Mutating a minibinder against a DUF1795 protein

The target is a DUF1795 domain-containing protein from Bacteroidota.

Target sequence: MKIHYYTIFITLCCYTASSENKPNMNMNTFEIPEAGIAFDLPKEWVLFGKTGKLEHGKVQYSYSHDHVQGEGRLINPSIIVTLDKSSWFKDEVHYLDDKLGFYTTMGDTIGPTYSPDDSKNPLTIKGAHFSIGTSGTEDHPYGQYLMLITFWNEKAGFHMEIQTSRVDLESKKAEYEALLASIRNM

Starting binder sequence: DYLQLRQLDSRLVKEEGNKKTYELTVRVVDTGDIVTAEAVLIETDEGSKLTITVDYDGEEYVFIFEHPR

Modelled complex:
Amino acid sequence: MKIHYYTIFITLCCYTASSENKPNMNMNTFEIPEAGIAFDLPKEWVLFGKTGKLEHGKVQYSYSHDHVQGEGRLINPSIIVTLDKSSWFKDEVHYLDDKLGFYTTMGDTIGPTYSPDDSKNPLTIKGAHFSIGTSGTEDHPYGQYLMLITFWNEKAGFHMEIQTSRVDLESKKAEYEALLASIRNM
Amino acid sequence: DYLQLRQLDSRLVKEEGNKKTYELTVRVVDTGDIVTAEAVLIETDEGSKLTITVDYDGEEYVFIFEHPR
């Protein structure tokens, strides 16, 4: 019989210098140094794990939210940021098609996808596509709901997957909007 | 290197005091396989501990999430 394993979560203690500050929002900034990107998450989110290295082709950051319960259901929202070696892709269209194609291969429905200059694109960072995804063929309140952020440049291909449910998205709409608006170059 | 899962659904199957057991329906990201997992949630005044266990391809995977209150 074989048993194991998984990532061990470790909280690193930081020097605290700002007890005098009174933040209006319970947000922490997370950085993706290999891409020069930062974004903000509520305190309930933690970095769960990091795997790989960009020089070896791919690195992933995984973030998890504290659980949410309701109506006999458990919701565990997650974020996965993937960086890919930019030279593996011909251009931005090639990268976008590769990242979105993964989901349709897995049986998800992807769309709409908004281009960087579309007024319906909620992102403030320049050059990124925003896509919505759902699992299956029905509009299930507790089913998979995806928000996908994708861009590519000479530094890296960047792909962020935000996974939650429609119920969670609706109850935390302002927090998810703040997250999307916070994605930025450092 | 790790098993990555996406939760598709969940159902509360047992509740005993501060302990709740859920059955999760999850998709394994690398293969697309849909499998079940067990989630055990323990809540106390100090915080929460969520333990997710899944048997997949002959191996047991355990994910532990702790969030202080």

All structures and outcomes here are computer predictions of the interface, and none has been confirmed by experiment.

Problem. The baseline, the best design so far, is initially the starting binder. On its first strand, R6 forms a salt bridge with target E161 and lies against target Y103 and Q163, while Q7 hydrogen-bonds to target L74 and Q163. How does R6->Q/Q7->F fare?

Solution. The mutant ranks lower. The model cannot place it reliably on the target. Losing the charge pair is a plausible cause, but so is the new ring.

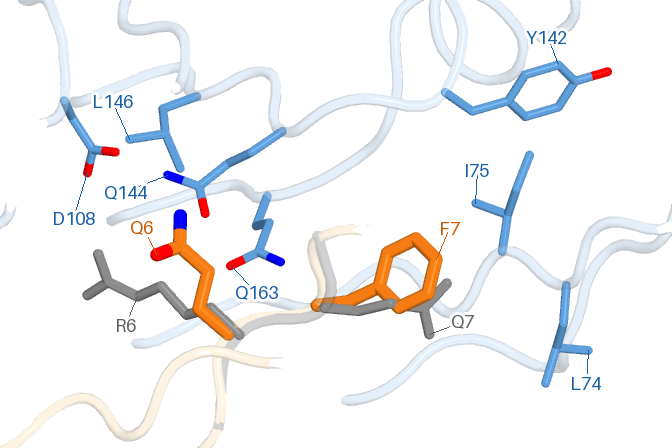
R6->Q/Q7->F laid onto the baseline pose near target L74, D108 and Q163, with old side chains gray, new ones orange and target residues blue. Each close-up shows one of several predicted models, with close polar atoms joined by dashes; the description keeps to bonds found in a majority of the models.

Problem. Binder E43, on the third strand, hydrogen-bonds to target Q69. What follows from replacing both it and the salt-bridging arginine in R6->L/E43->L?

Solution. This is a predicted loss, again with an uncertain pose. Leucine can reproduce neither polar interaction, and either change could be responsible.

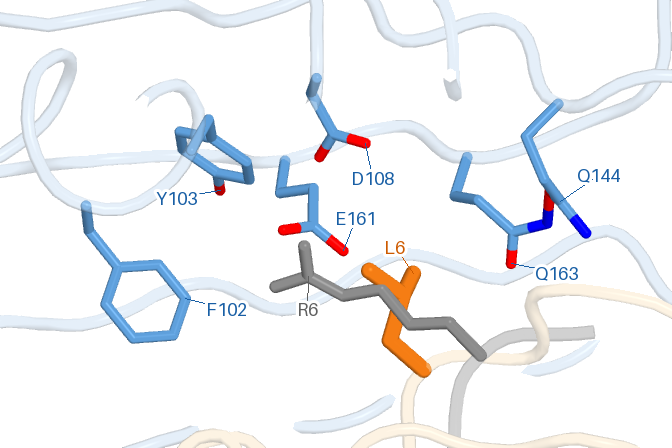
R6->L near target Y103, D108 and E161.

Problem. On the binder's fifth strand, E59 pairs with target K2 and F65 rests on target F48. What does E59->Y/F65->Y do?

Solution. The ranking is essentially unchanged. Y59 only grazes target K2, while Y65 keeps the aromatic contact. Binder E43 gains a bond to target H67 and binder R27 loses its salt bridge to target D108, so gains and losses may cancel.

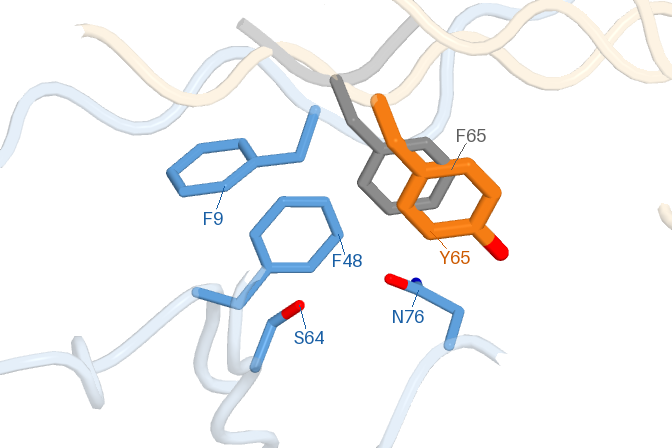
F65->Y beside target F48, S64 and N76.

Problem. Binder L41, on the third strand, touches target H67 and Q69, and F65 touches target F48. Where does L41->Y/F65->L rank?

Solution. It stays about level with the baseline. Y41 moves to target V68, and L65 meets target F48 and S64. These nonpolar contacts may offset the hydrogen bonds that binder K20 and Y22 lose with target Q69.

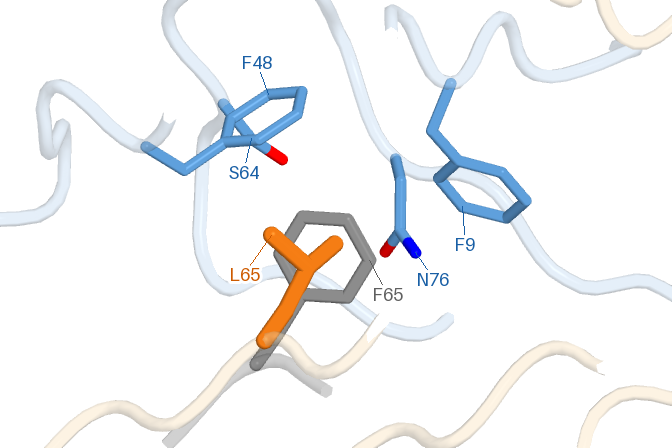
F65->L beside target F48, S64 and N76.

Problem. Binder Q4, in the N-terminal loop, hydrogen-bonds to target Q60, while F63 on the fifth strand has no stable partner. What comes of Q4->I/F63->Y?

Solution. The mutant ranks higher and becomes the baseline. The pose shifts, I4 nestles among target T51, Q60, S62 and I80, and Y63 reaches target F48. Covering these strand surfaces probably outweighs one exposed hydrogen bond, though the credit cannot be divided between the mutations.

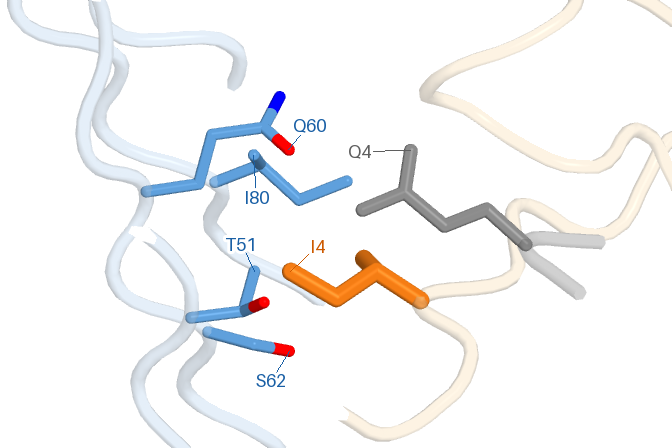
Q4->I among target T51, Q60, S62 and I80.

Problem. In the binder's C-terminal loop, E66 pairs its backbone with target I10, and R69 has no lasting contact. What is the effect of E66->P/R69->Y?

Solution. It is a predicted gain, and both mutations carry forward. Neither new residue holds the target, but the pose shifts and backbone pairing with target H4, Y6, I8 and I10 disappears. Binder L50 gains target H67, and binder F65 gains target H65 and N76. Proline lacks a backbone NH, so it may discourage the old pairing and favor this arrangement.

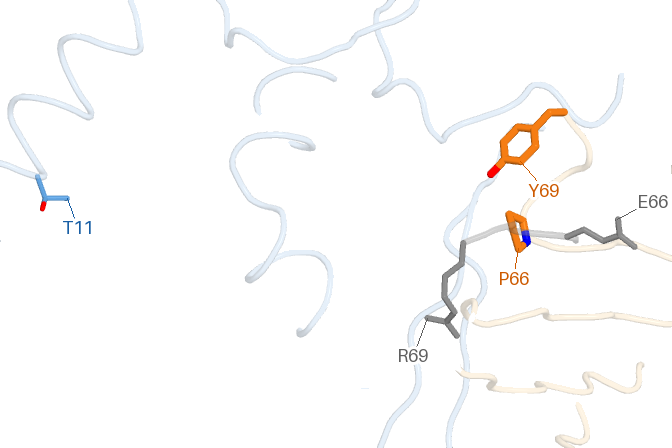
E66->P/R69->Y with target T11.

Problem. Binder I52, on the fourth strand, only brushes target N76. How does I52->K compare?

Solution. It ranks higher and is the new baseline. K52 hydrogen-bonds to target N76, and binder Y2 picks up target S62. A long side chain ending in a hydrogen-bond donor likely suits the asparagine's amide better than a short hydrocarbon does.

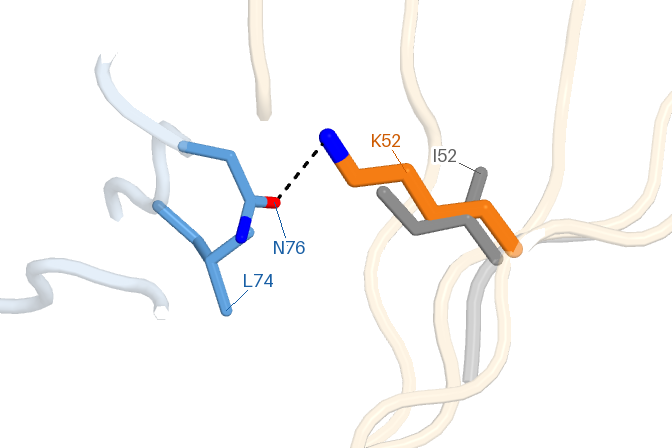
I52->K near target L74 and N76.

Problem. Binder R6 now forms salt bridges with target D108 and E161, hydrogen-bonds to target S135 and leans on target Y103 and L146. S48, on the binder's fourth strand, just reaches target H67. What happens with R6->S/S48->Q?

Solution. A predicted loss results. Q48 gains a hydrogen bond to target H67, but S6 retains only a bond to target E161. Serine probably lacks the reach and charge for this acidic site, although the mutations are not tested separately.

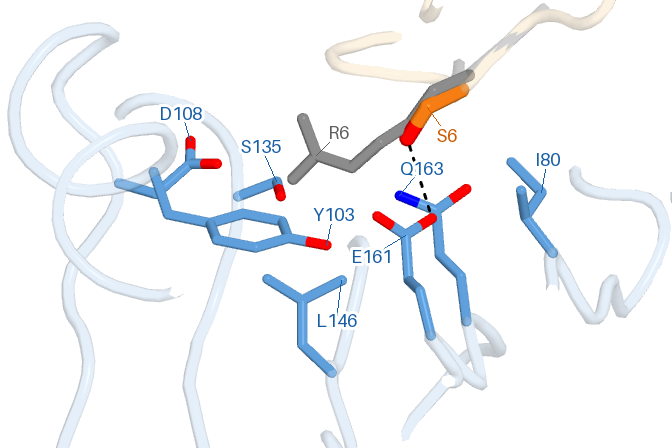
R6->S near target Y103, D108, S135 and E161.

Problem. Binder F65 now spans target F48, S64 and N76. How does F65->I fare?

Solution. It ranks far lower. I65 keeps only target F48, and binder H67 loses target V46 and F48. Tyrosine and leucine were tolerated in earlier double mutants, so isoleucine's branching near the backbone may fit poorly, or the shifted pose may depend more on a ring.

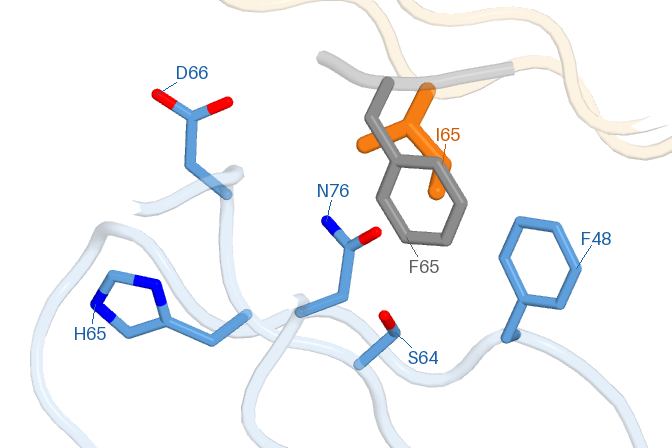
F65->I near target F48, S64 and N76.

Problem. Binder Y69, the last residue, has no persistent target contact. What does restoring arginine with Y69->R do?

Solution. The mutant ranks higher and replaces the baseline. R69 merely skims target V46 and binder Y2 loses target F48, so contacts offer little explanation. The result hints that proline, rather than tyrosine, drove the gain from E66->P/R69->Y.

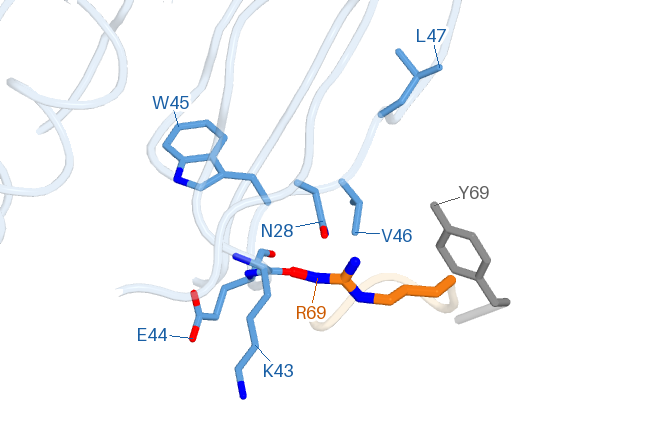
Y69->R near target K43, E44 and V46.

Problem. Binder D30, in a loop, forms a salt bridge with target K58. What follows from reversing its charge with D30->R?

Solution. The ranking hardly moves, and D30 stays. R30 finds no regular partner. The salt bridge seems to contribute little, as is common when water can surround both charges.

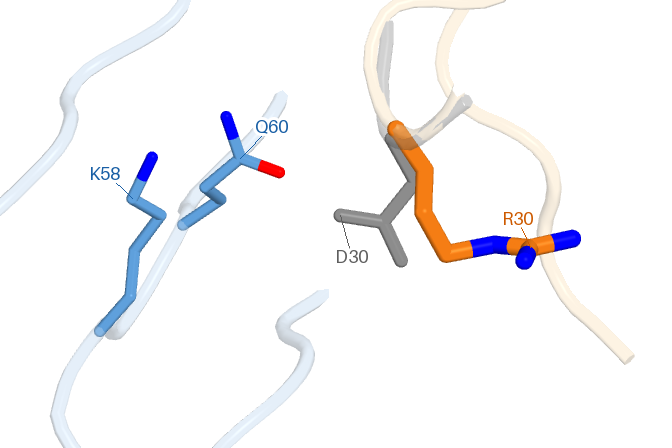
D30->R near target K58 and Q60.

Problem. Binder L41 sits against target H67, and R69 lightly touches target V46. How does L41->M/R69->P compare?

Solution. The predicted loss is large. M41 trades target H67 for Q69, and P69 holds nothing. Binder L8 also loses a backbone hydrogen bond to target Q144, and binder F65 loses target N76. The interface seems disturbed more widely, but neither mutation can be singled out.

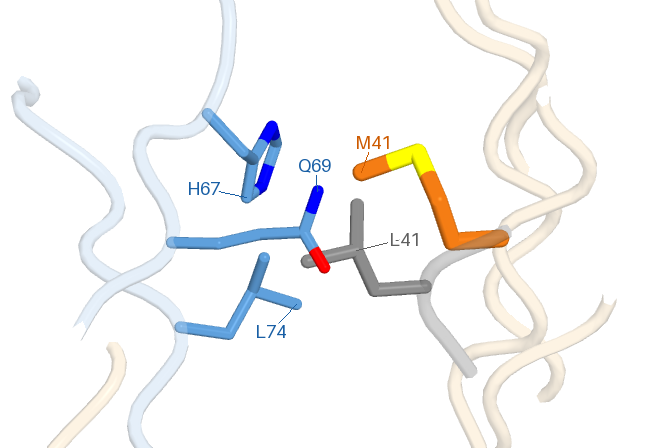
L41->M near target H67, Q69 and L74.

Problem. Binder L41 still contacts target H67. Where does the single mutation L41->F rank?

Solution. It falls far below the baseline. F41 moves onto target Q69, which loses its hydrogen bonds from binder K20 and E43. The ring may crowd this polar cluster. The neutral result with tyrosine came in an earlier pose, with a second mutation and with the ring on target V68.

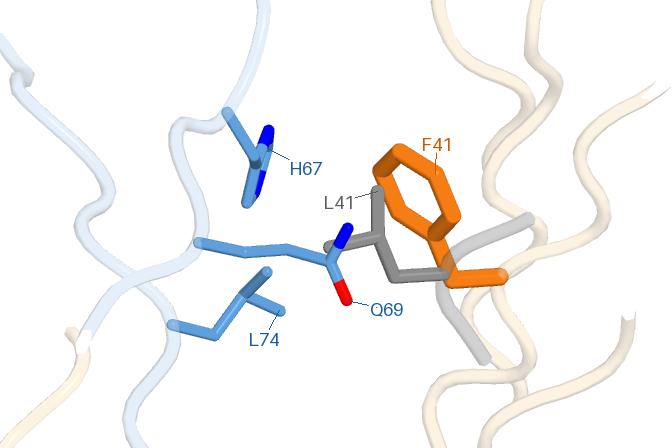
L41->F near target H67, Q69 and L74.

Problem. Binder E43 hydrogen-bonds to target Q69. What does E43->L do alone?

Solution. This mutant ranks far lower. L43 makes no dependable contact, and binder Y22 also loses its bond to target Q69. The glutamate probably helps hold that glutamine where several binder groups can reach it, which leucine cannot do.

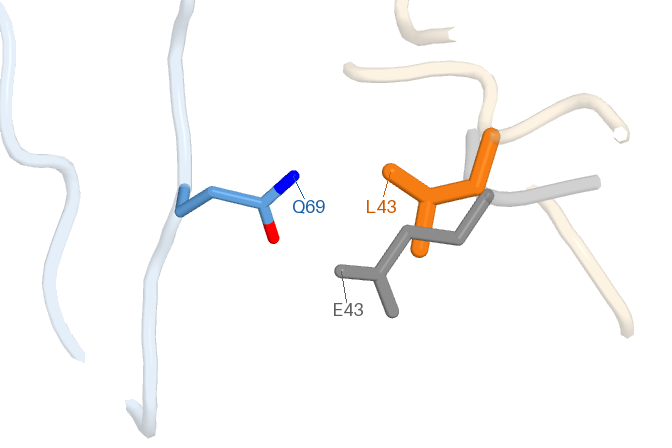
E43->L beside target Q69.

Problem. Binder Q7 hydrogen-bonds to the backbone of target L74, touches target I75 and bonds through its own backbone to target Q163. What comes of Q7->Y?

Solution. It brings a large predicted loss. Y7 keeps all these interactions and adds contact with target L74 and Q144, so the contacts do not explain the drop. A ring may fit awkwardly here, which would also agree with the earlier mutant containing F7.

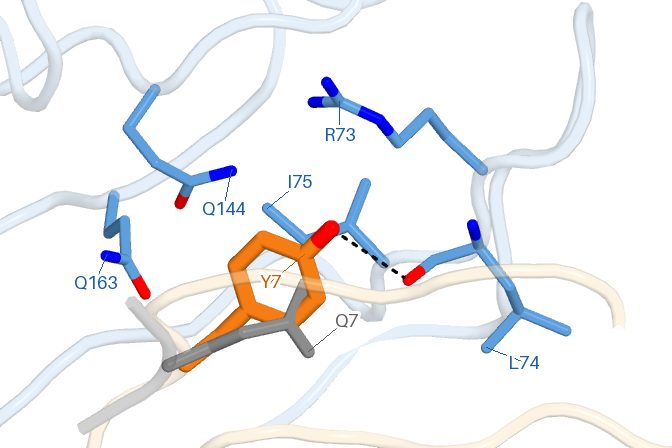
Q7->Y among target L74, I75, Q144 and Q163.

Problem. Binder R27, on the second strand, lies along target M106 and hydrogen-bonds to its backbone. How does R27->Q fare?

Solution. It ranks lower. Q27 preserves both contacts, but binder R6 loses its bond to target S135, and binder L8 its bond to target Q144. Arginine's length, or its charge near target D108, may help seat the neighboring strand.

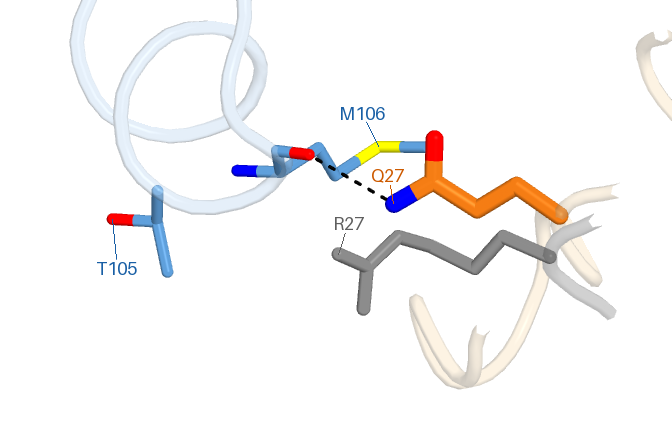
R27->Q beside target T105 and M106.

Problem. Binder L50, on the fourth strand, touches target H67 and L74. What is the effect of L50->Y?

Solution. The mutant ranks far lower. Y50 keeps target L74 and hydrogen-bonds to target N76, but gives up target H67. Leucine's compact shape probably fits this loop better, and the new bond does not compensate.

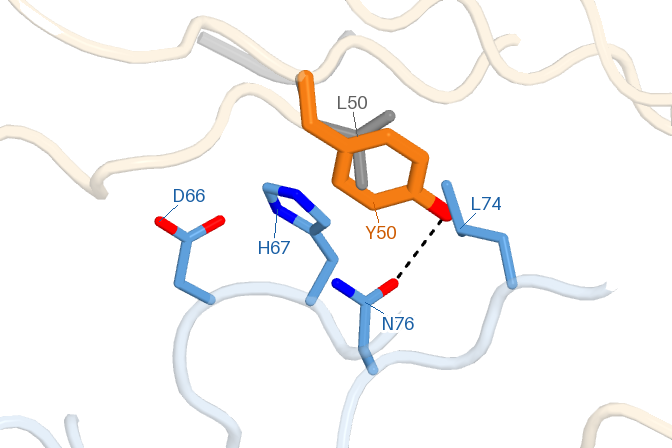
L50->Y near target H67, L74 and N76.

The best design is the baseline left by Y69->R, which differs from the start by Q4->I/I52->K/F63->Y/E66->P. It ranks far higher than the starting binder, and its interface is predicted with confidence.

Final binder sequence: DYLILRQLDSRLVKEEGNKKTYELTVRVVDTGDIVTAEAVLIETDEGSKLTKTVDYDGEEYVYIFPHPR

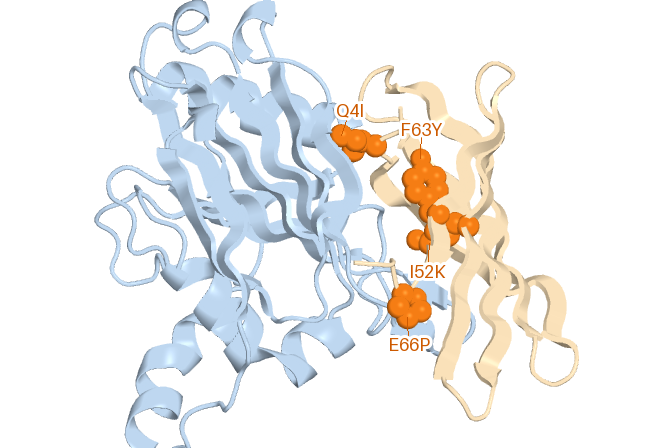
The final complex, with the target pale blue, the binder pale orange and side chains that differ from the start as orange spheres.

For this target, the predictions favor long, positive side chains at binder positions 6 and 27, with R6 between target D108 and E161 and R27 along target M106. They favor glutamine at binder position 7 beside the backbone of target L74, a polar cluster of binder K20, Y22 and E43 around target Q69, and a donor such as binder K52 for target N76.

The favored nonpolar contacts are leucines at binder positions 41 and 50 against target H67, and binder F65 on target F48. Binder I4 near target I80, Y63 on target F48 and P66 in the tail also belong to the best design, though each arrived with another mutation. The salt bridge to target K58 appears dispensable.

The predictions argue against rings at binder positions 7, 41 and 50 in the final pose, isoleucine at 65, leucine at 43, and removing the arginines at 6 and 27. At this interface, a side chain that adds contacts can still rank lower.